User: Here is the target, tRNA-2-methylthio-N(6)-dimethylallyladenosine synthase from Clostridium, possibly a single domain of it: MNRRYTKEQIIDLVDRVRSRIPDVAITTDIIVGFPGETEEDFQDTLEVMRACKFDSAFSFIYSIRTGTPAAAMENQIPDEIKHDRLNRLLDVLRDISFGLNSKYEGRVLPVLVEEPSKNNTDRLSGRTETGKLVNFEGSFDHIGQIVNVKITKSGSFSLTGVEI

Here is the starting 66-residue minibinder: MSFRREGETVEELRERNRREMQKIREALADALGMTIEELEASKDEDIDLDVRILGPNQIHLRFRLR

The predicted pose of the binder on its target:
């Protein structure tokens, strides 16, 4: 069955899923600049992102692929517009993620310790049960182990904390 | 992925994960107005709404507006 969905229908669906599974993490994929995309279409996408507050959205610029139906379509979107829309989407997603992540400040979370932090090799990085990136002060001897980390700061893409 | 809880055996973790995954399947099918069999079959088709269960308490939703 092939069915088109309105933004209101997607928002309602997400609300129904969360009503039944209150702590569910919902992720999505977003492509900007598909042939024929109007500014109004893009604004509808942003409205869905704001209303649904997806835990993560994997964002892509549409790239022409020879031999696909989309490659033969008229109304190809200029690359400048595609990149502008991606940047606008990423700004919206950053704000959503910041709001979602702020709820972890002050909490203690179990973290699988993976490796030294790429941004500060004096610290460690790891992942929570839901895959959230955590950078923290702790013992390098615990790489490969699950430790408890008190979250001291949140950001749009990661949490920061201290091993306790 | 669910970390093992304090005092939980590996077998107890596996059973908890099975129960949690079944609850997610049932809740998702109900929210979509489908049976579980319909939900599982639809992931192999080209549709405007694609829903995948990534693990306990994790869902990936792909959709197209219009």
């Amino acid at each position: 069955m092939n069915r088109r969905y309105t933004k209101e229908q997607i928002i309602d669906l997400v609300d129904r899923v969360r009503s039944r599974i209150p702590d569910v993490a919902i992720t999505t994929d977003i492509i900007v600049g598909f042939p024929g995309e109007t500014e109004e279409d893009f604004q509808d996408t942003l409205e869905v992102m704001r209303a649904c507050k997806f835990d993560s959205a994997f964002s892509f610029i549409y790239s022409i692929r020879t031999g696909t139906p989309a490659a033969a379509m008229e109304n190809q979107i200029p690359d400048e517009i595609k990149h502008d829309r991606l940047n606008r989407l990423l700004d919206v997603l950053r704000d959503i993620s910041f709001g979602l992540n702020s709820k972890y400040e002050g909490r203690v979370l179990p973290v699988l310790v993976e490796e030294p932090s790429k941004n500060n090799t004096d610290r460690l990085s790891g992942r929570t049960e839901t895959g959230k990136l955590v950078n923290f002060e702790g013992s390098f001897d615990h790489i490969g182990q699950i430790v408890n980390v008190k979250i001291t700061k949140s950001g749009s893409f990661s949490l920061t904390g201290v091993e306790i | 992925m669910s970390f093992r809880r304090e005092g939980e055996t590996v077998e107890e973790l596996r059973e908890r994960n099975r129960r949690e995954m079944q609850k997610i399947r049932e809740a998702l099918a109900d929210a979509l107005g489908m049976t579980i069999e319909e939900l599982e079959a639809s992931k192999d088709e080209d549709i405007d709404l694609d829903v995948r269960i990534l693990g306990p308490n994790q869902i990936h939703l792909r959709f197209r507006l219009r």

What does the site look like?

Expert: The binder's second strand pairs with the target strand at Ala25 and Thr27, while its first helix lies against target Leu13, Arg16, Arg20 and Ile21. Its two ends reach target Glu129 and Asp41. All structures and binding outcomes here come from a predictive model, not from measurement.

User: What does D48E/I59V/L61I/L65P do?

Expert: It is expected to reduce affinity. Binder Glu48 gains a salt bridge to target Arg4, and positions 59 and 61 keep their strand pairing. However, binder Ile61 trades target Phe54 for Ile26, and Pro65 gives up leucine's contacts with target Lys7, Asp44 and Val48. The lost packing may outweigh the gain.

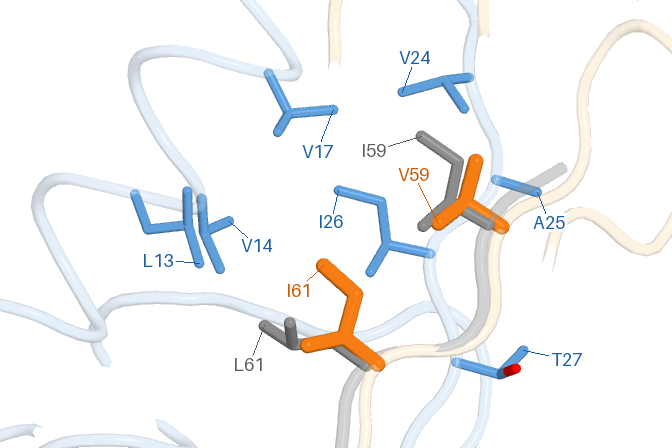
L61I and I59V near target Val24, Ile26 and Thr27, with old side chains gray, new ones orange and target residues blue. Throughout, dashed lines are the polar contacts of just the one model drawn; some don't hold up in repeat predictions, and the text doesn't count them.

User: And D48E/H60T/L61H/R64Y?

Expert: This variant is predicted to be strongly deleterious, with no reliable placement on the target. Binder His60 originally hydrogen-bonds to target Thr27 and Asp29, and Leu61 rests against target Phe54. A shorter side chain at 60 and a polar one at 61 plausibly suit those partners poorly.

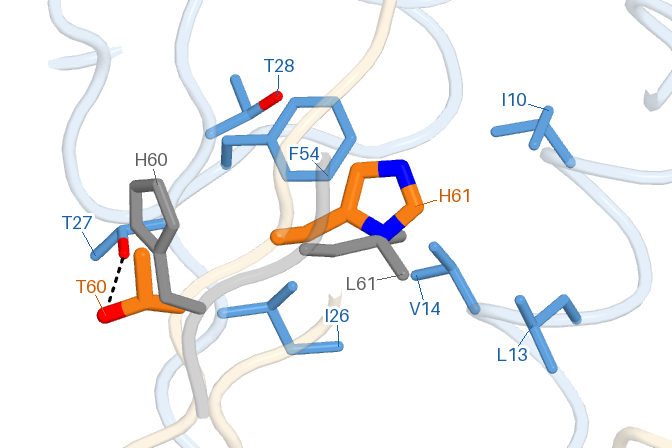
L61H and H60T near target Thr27, Thr28 and Phe54.

User: How does F3Y/L28Y/A31D/D48H fare?

Expert: It is expected to reduce affinity, and the binder shifts position. Its Tyr28 reaches target Leu13 and its Asp31 pairs with target Arg16. But Tyr3 leaves the largely nonpolar patch that phenylalanine occupies, formed by target Pro110, Val111, Leu112, Thr128, Glu129 and Ile146. Binder His48 only grazes the target.

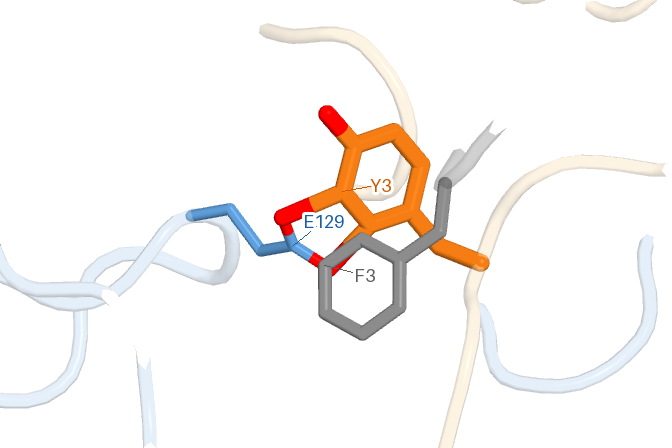
F3Y near target Glu129, with the old binder overlaid on the new pose.

User: What about F3E/L49F/N57F/R66Y?

Expert: These replacements are expected to reduce affinity sharply, and no dependable complex emerges. Binder Glu3 offers a charge to that nonpolar patch, while Tyr66 cannot reproduce arginine's salt bridge with target Asp41. Either could contribute, as could the added bulk at 49 and 57.

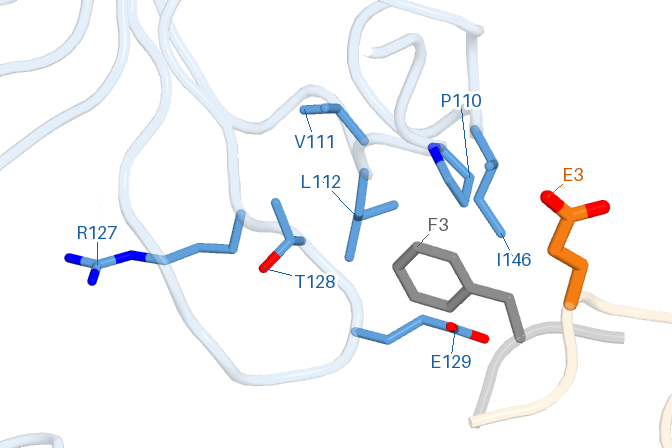
F3E near target Val111, Leu112 and Ile146, overlaid on the earlier pose.

User: What happens with F3I/L61N?

Expert: The pair is predicted to be highly deleterious, leaving the binding mode uncertain. Binder Ile3 stays hydrophobic but lacks the broad ring, and Asn61 puts a polar amide where leucine meets target Phe54. Their effects cannot be separated.

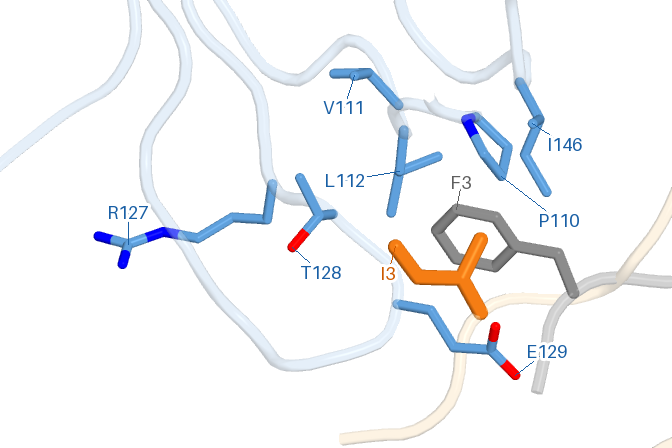
F3I near target Pro110, Leu112 and Ile146.

User: And A31G/I59V?

Expert: This is predicted to be beneficial and becomes the working design. Binder Gly31 loses alanine's backbone hydrogen bond to target Arg16, while Val59 keeps the strand pairing and adds a hydrogen bond to target Thr27. Binder Ala27 and Leu28 now meet target Val17, so the smaller residues may let the helix settle differently.

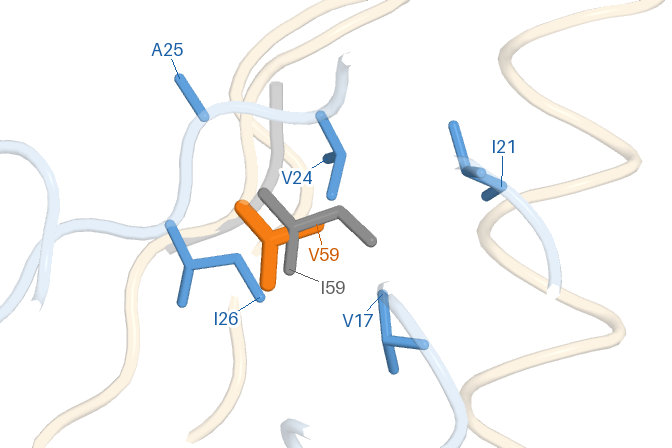
I59V near target Val17, Val24 and Ile26.

User: What does L32I/M34I/I47V/V51I do to that design?

Expert: It is expected to reduce affinity. Binder Ile32 touches target Leu13 as leucine does, and the other replaced positions remain marginal. Elsewhere, binder Asp46 loses its hydrogen bond to target Tyr5, and binder Leu61 leaves target Phe54. Contacts at the replaced positions do not explain the decline.

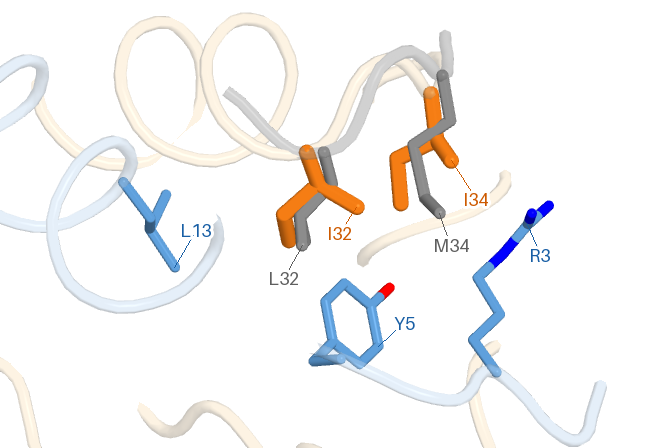
L32I and M34I near target Arg3, Tyr5 and Leu13.

User: How about F3V/L32Y/R64V/L65T?

Expert: A steep drop in affinity is expected, and the complex cannot be modelled with confidence. Binder Val3 is probably too small for phenylalanine's patch. Shortening binder Arg64 and Leu65 also threatens their contacts with target Phe34, Lys7 and Asp44, while Tyr32 brings extra bulk toward target Leu13.

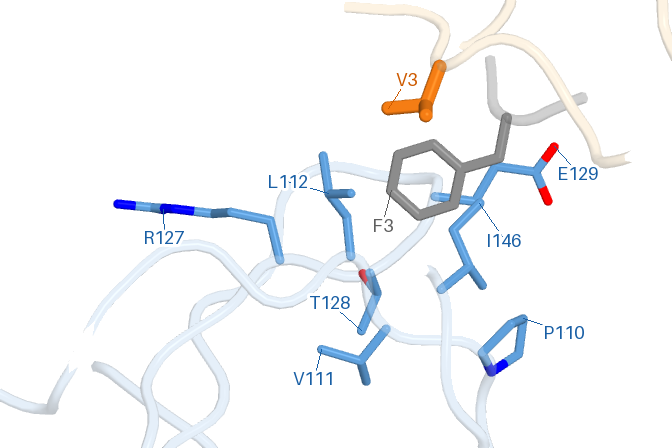
F3V near target Val111, Leu112 and Ile146.

User: And D48I/N57T/V59T/H60L?

Expert: The combination is predicted to be severely deleterious. The binder moves, and none of these positions holds a lasting contact. Strand pairing with target Ala25 and Thr27 disappears at binder positions 57 and 59, as do His60's hydrogen bonds to target Thr27 and Asp29. Leucine's side chain cannot make such bonds, which may help dislodge the strand.

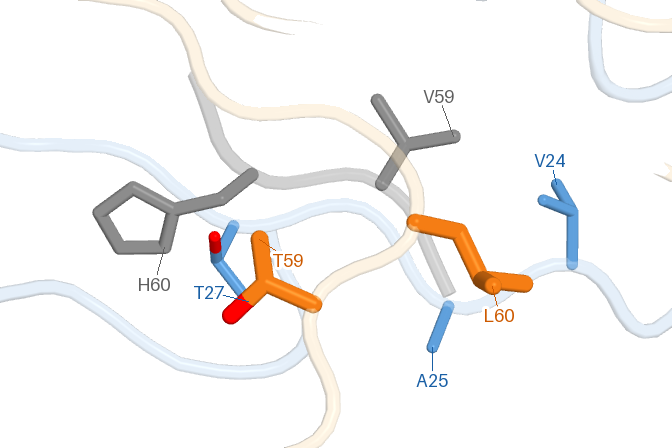
H60L and V59T near target Val24, Ala25 and Thr27, with the old binder overlaid on the new pose.

User: What comes of F3I/L61I/F63M/L65F?

Expert: It is expected to reduce affinity greatly and yields no trustworthy pose. In the working design, binder Phe63 nestles among target Ile10, Ile30, Val48 and Phe54, and binder Leu61 meets target Ile26 and Phe54. Every replacement is hydrophobic, which suggests that shape matters as well.

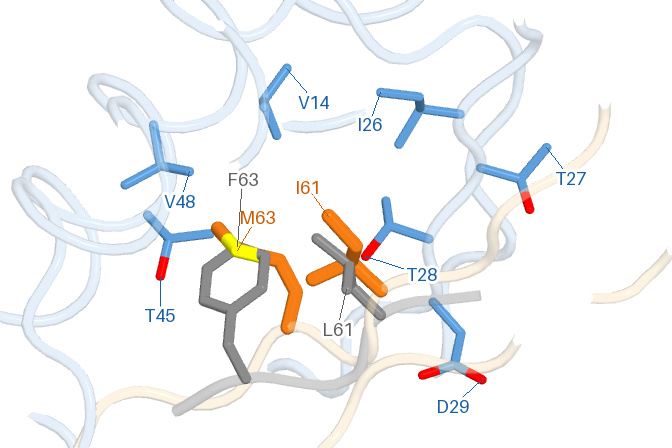
F63M and L61I near target Ile26, Thr45 and Val48.

User: What about F3H/E45D?

Expert: The variant is predicted to be deleterious. Binder His3 keeps neither phenylalanine's packing nor its backbone hydrogen bond to target Glu129. Since binder Glu45 only brushes target Asn2 to begin with, position 3 is the likelier cause: a more polar ring seems a poor substitute.

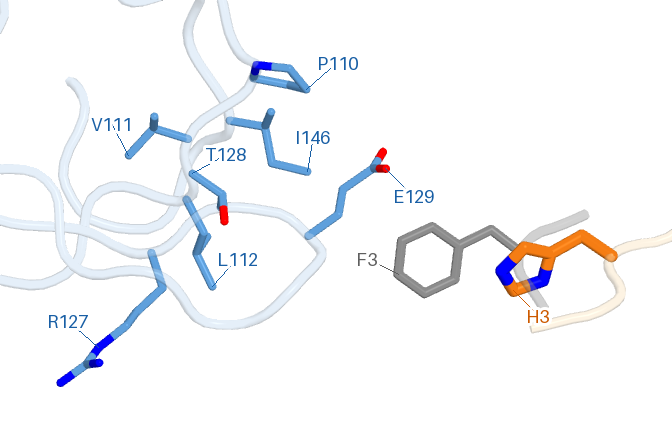
F3H near target Leu112, Glu129 and Ile146.

User: How does G33D/I47P/Q58R/V59I turn out?

Expert: It is expected to enhance affinity, and it becomes the working design. Binder Asp33 forms a salt bridge with target Arg16, where glycine makes no steady contact. The restored Ile59 rests against target Val24 and keeps the strand pairing. Binder Pro47 and Arg58 contact little, so the first two gains are plausible contributors, though neither is isolated.

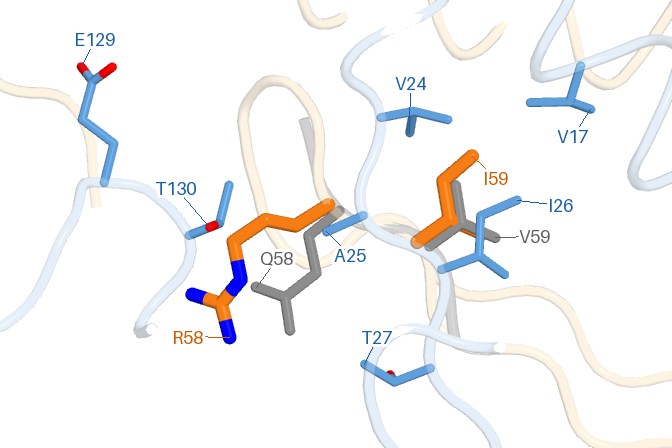
V59I and Q58R near target Val24, Glu129 and Thr130.

User: And M1K/D30R/D46V/H60Y?

Expert: This set is predicted to be deleterious. Binder Asp30 forms salt bridges with target Arg16 and Arg20, whereas Arg30 sets a positive charge beside Arg20, probably causing repulsion. Binder Val46 loses target Tyr5, and Tyr60 keeps a hydrogen bond to target Asp29 but not Thr27. The binder's Asp33 salt bridge also breaks.

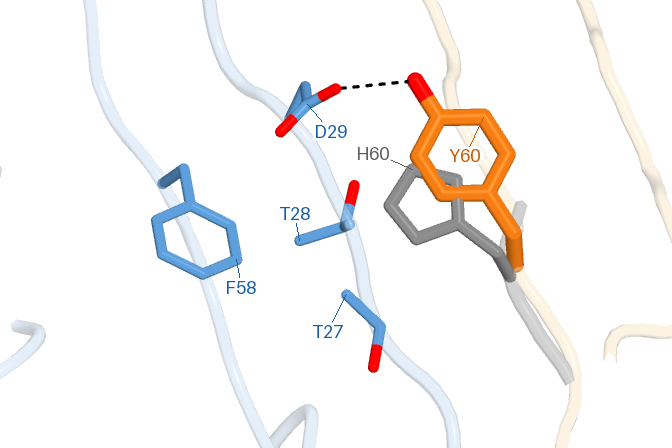
H60Y near target Thr27, Thr28 and Asp29.

User: What does S2P/R4P/I24A/D30N do?

Expert: It is predicted to be beneficial, and all four replacements enter the working design. Binder Asn30 exchanges salt bridges for hydrogen bonds to target Arg16 and Arg20, so a negative charge seems unnecessary there. Binder Ala24 largely lets go of target Ile21, while Leu49 gains target Ile10. The prolines scarcely contact the target but may stiffen the loop around binder Phe3.

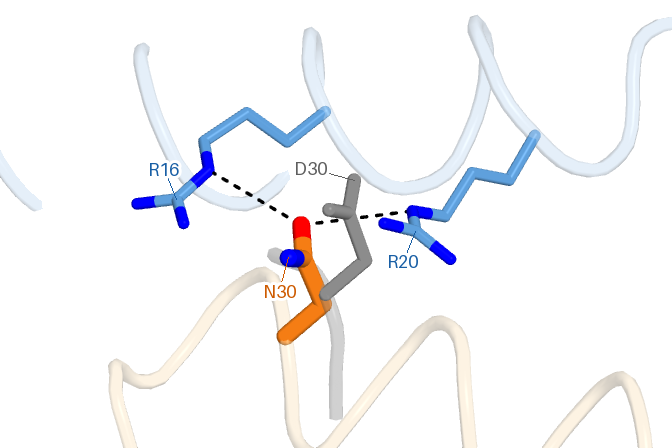
D30N near target Arg16 and Arg20.

User: How about D33S/P56S?

Expert: The pair is expected to reduce affinity substantially. Binder Ser33 loses the salt bridge to target Arg16, which may matter more now that position 30 is uncharged. Binder position 56 only skims target Ile21 either way, though losing proline could loosen the loop before the pairing strand.

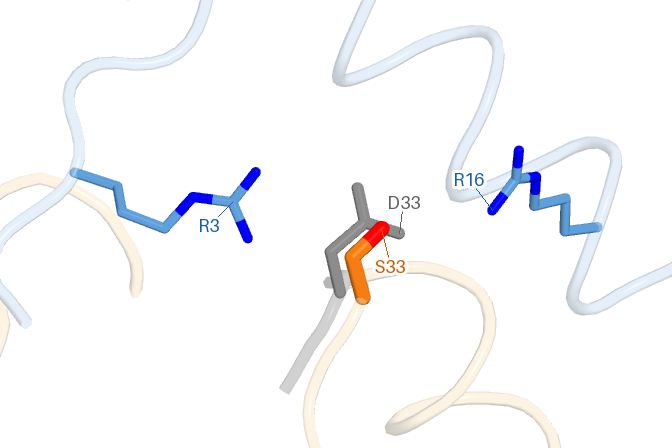
D33S near target Arg3 and Arg16.

User: And K23L/L28F/F63L/R66F?

Expert: This is predicted to be strongly deleterious. Binder Phe28 gains target Leu13 and Val17, and Phe66 swaps an unfavorable approach to target Arg4 for contacts with Phe34 and Asp41. Yet binder Leu63 retains only target Ile10, losing Ile30, Thr45, Val48 and Phe54. An underfilled pocket is a plausible cause.

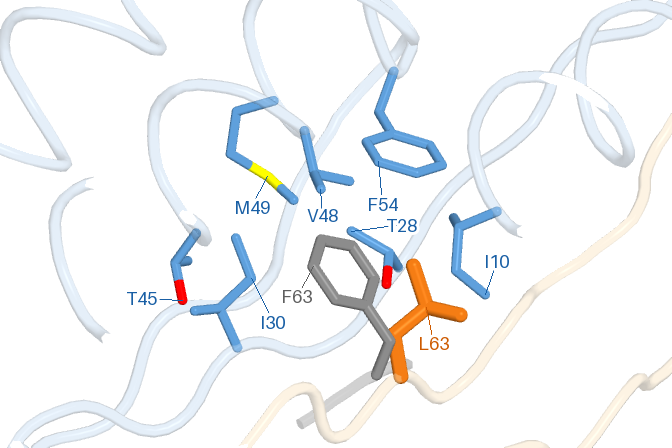
F63L near target Ile10, Val48 and Phe54.

User: Which design comes out best, and what does this target want?

Expert: The best carries S2P/R4P/I24A/D30N/A31G/G33D/I47P/Q58R. It has a confidently modelled interface and is expected to enhance affinity greatly over the start: MPFPREGETVEELRERNRREMQKAREALANGLDMTIEELEASKDEDPDLDVRILGPNRIHLRFRLR

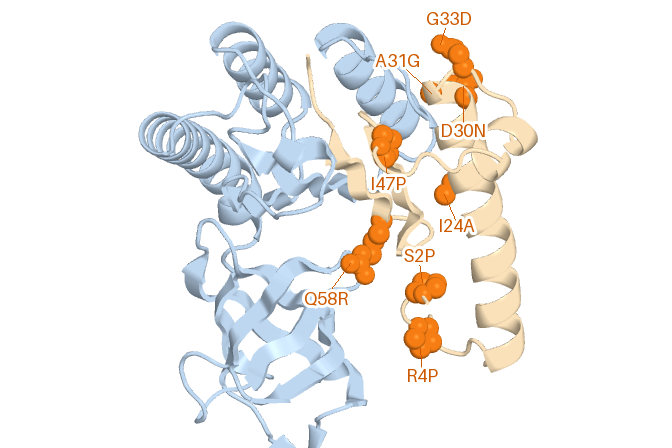
The whole final complex, with the target pale blue, the binder pale orange and side chains that differ from the start as orange spheres.

The predictions favor phenylalanine at binder position 3, against target Val111, Leu112 and Ile146, and at 63, among target Ile10, Ile30, Val48 and Phe54. They favor a strand paired with target Ala25 and Thr27, carrying isoleucine or valine at 59, histidine at 60 for target Thr27 and Asp29, and leucine at 61 for target Ile26 and Phe54. Target Arg16 and Arg20 appear best served by binder Asn30 and Asp33.

Because replacements come in groups, the warnings are inferences. The predictions disfavor replacing either phenylalanine, even with another hydrophobic residue, as well as disturbing binder His60, Leu61 or Leu65, placing a positive charge at 30, or removing the negative charge at 33.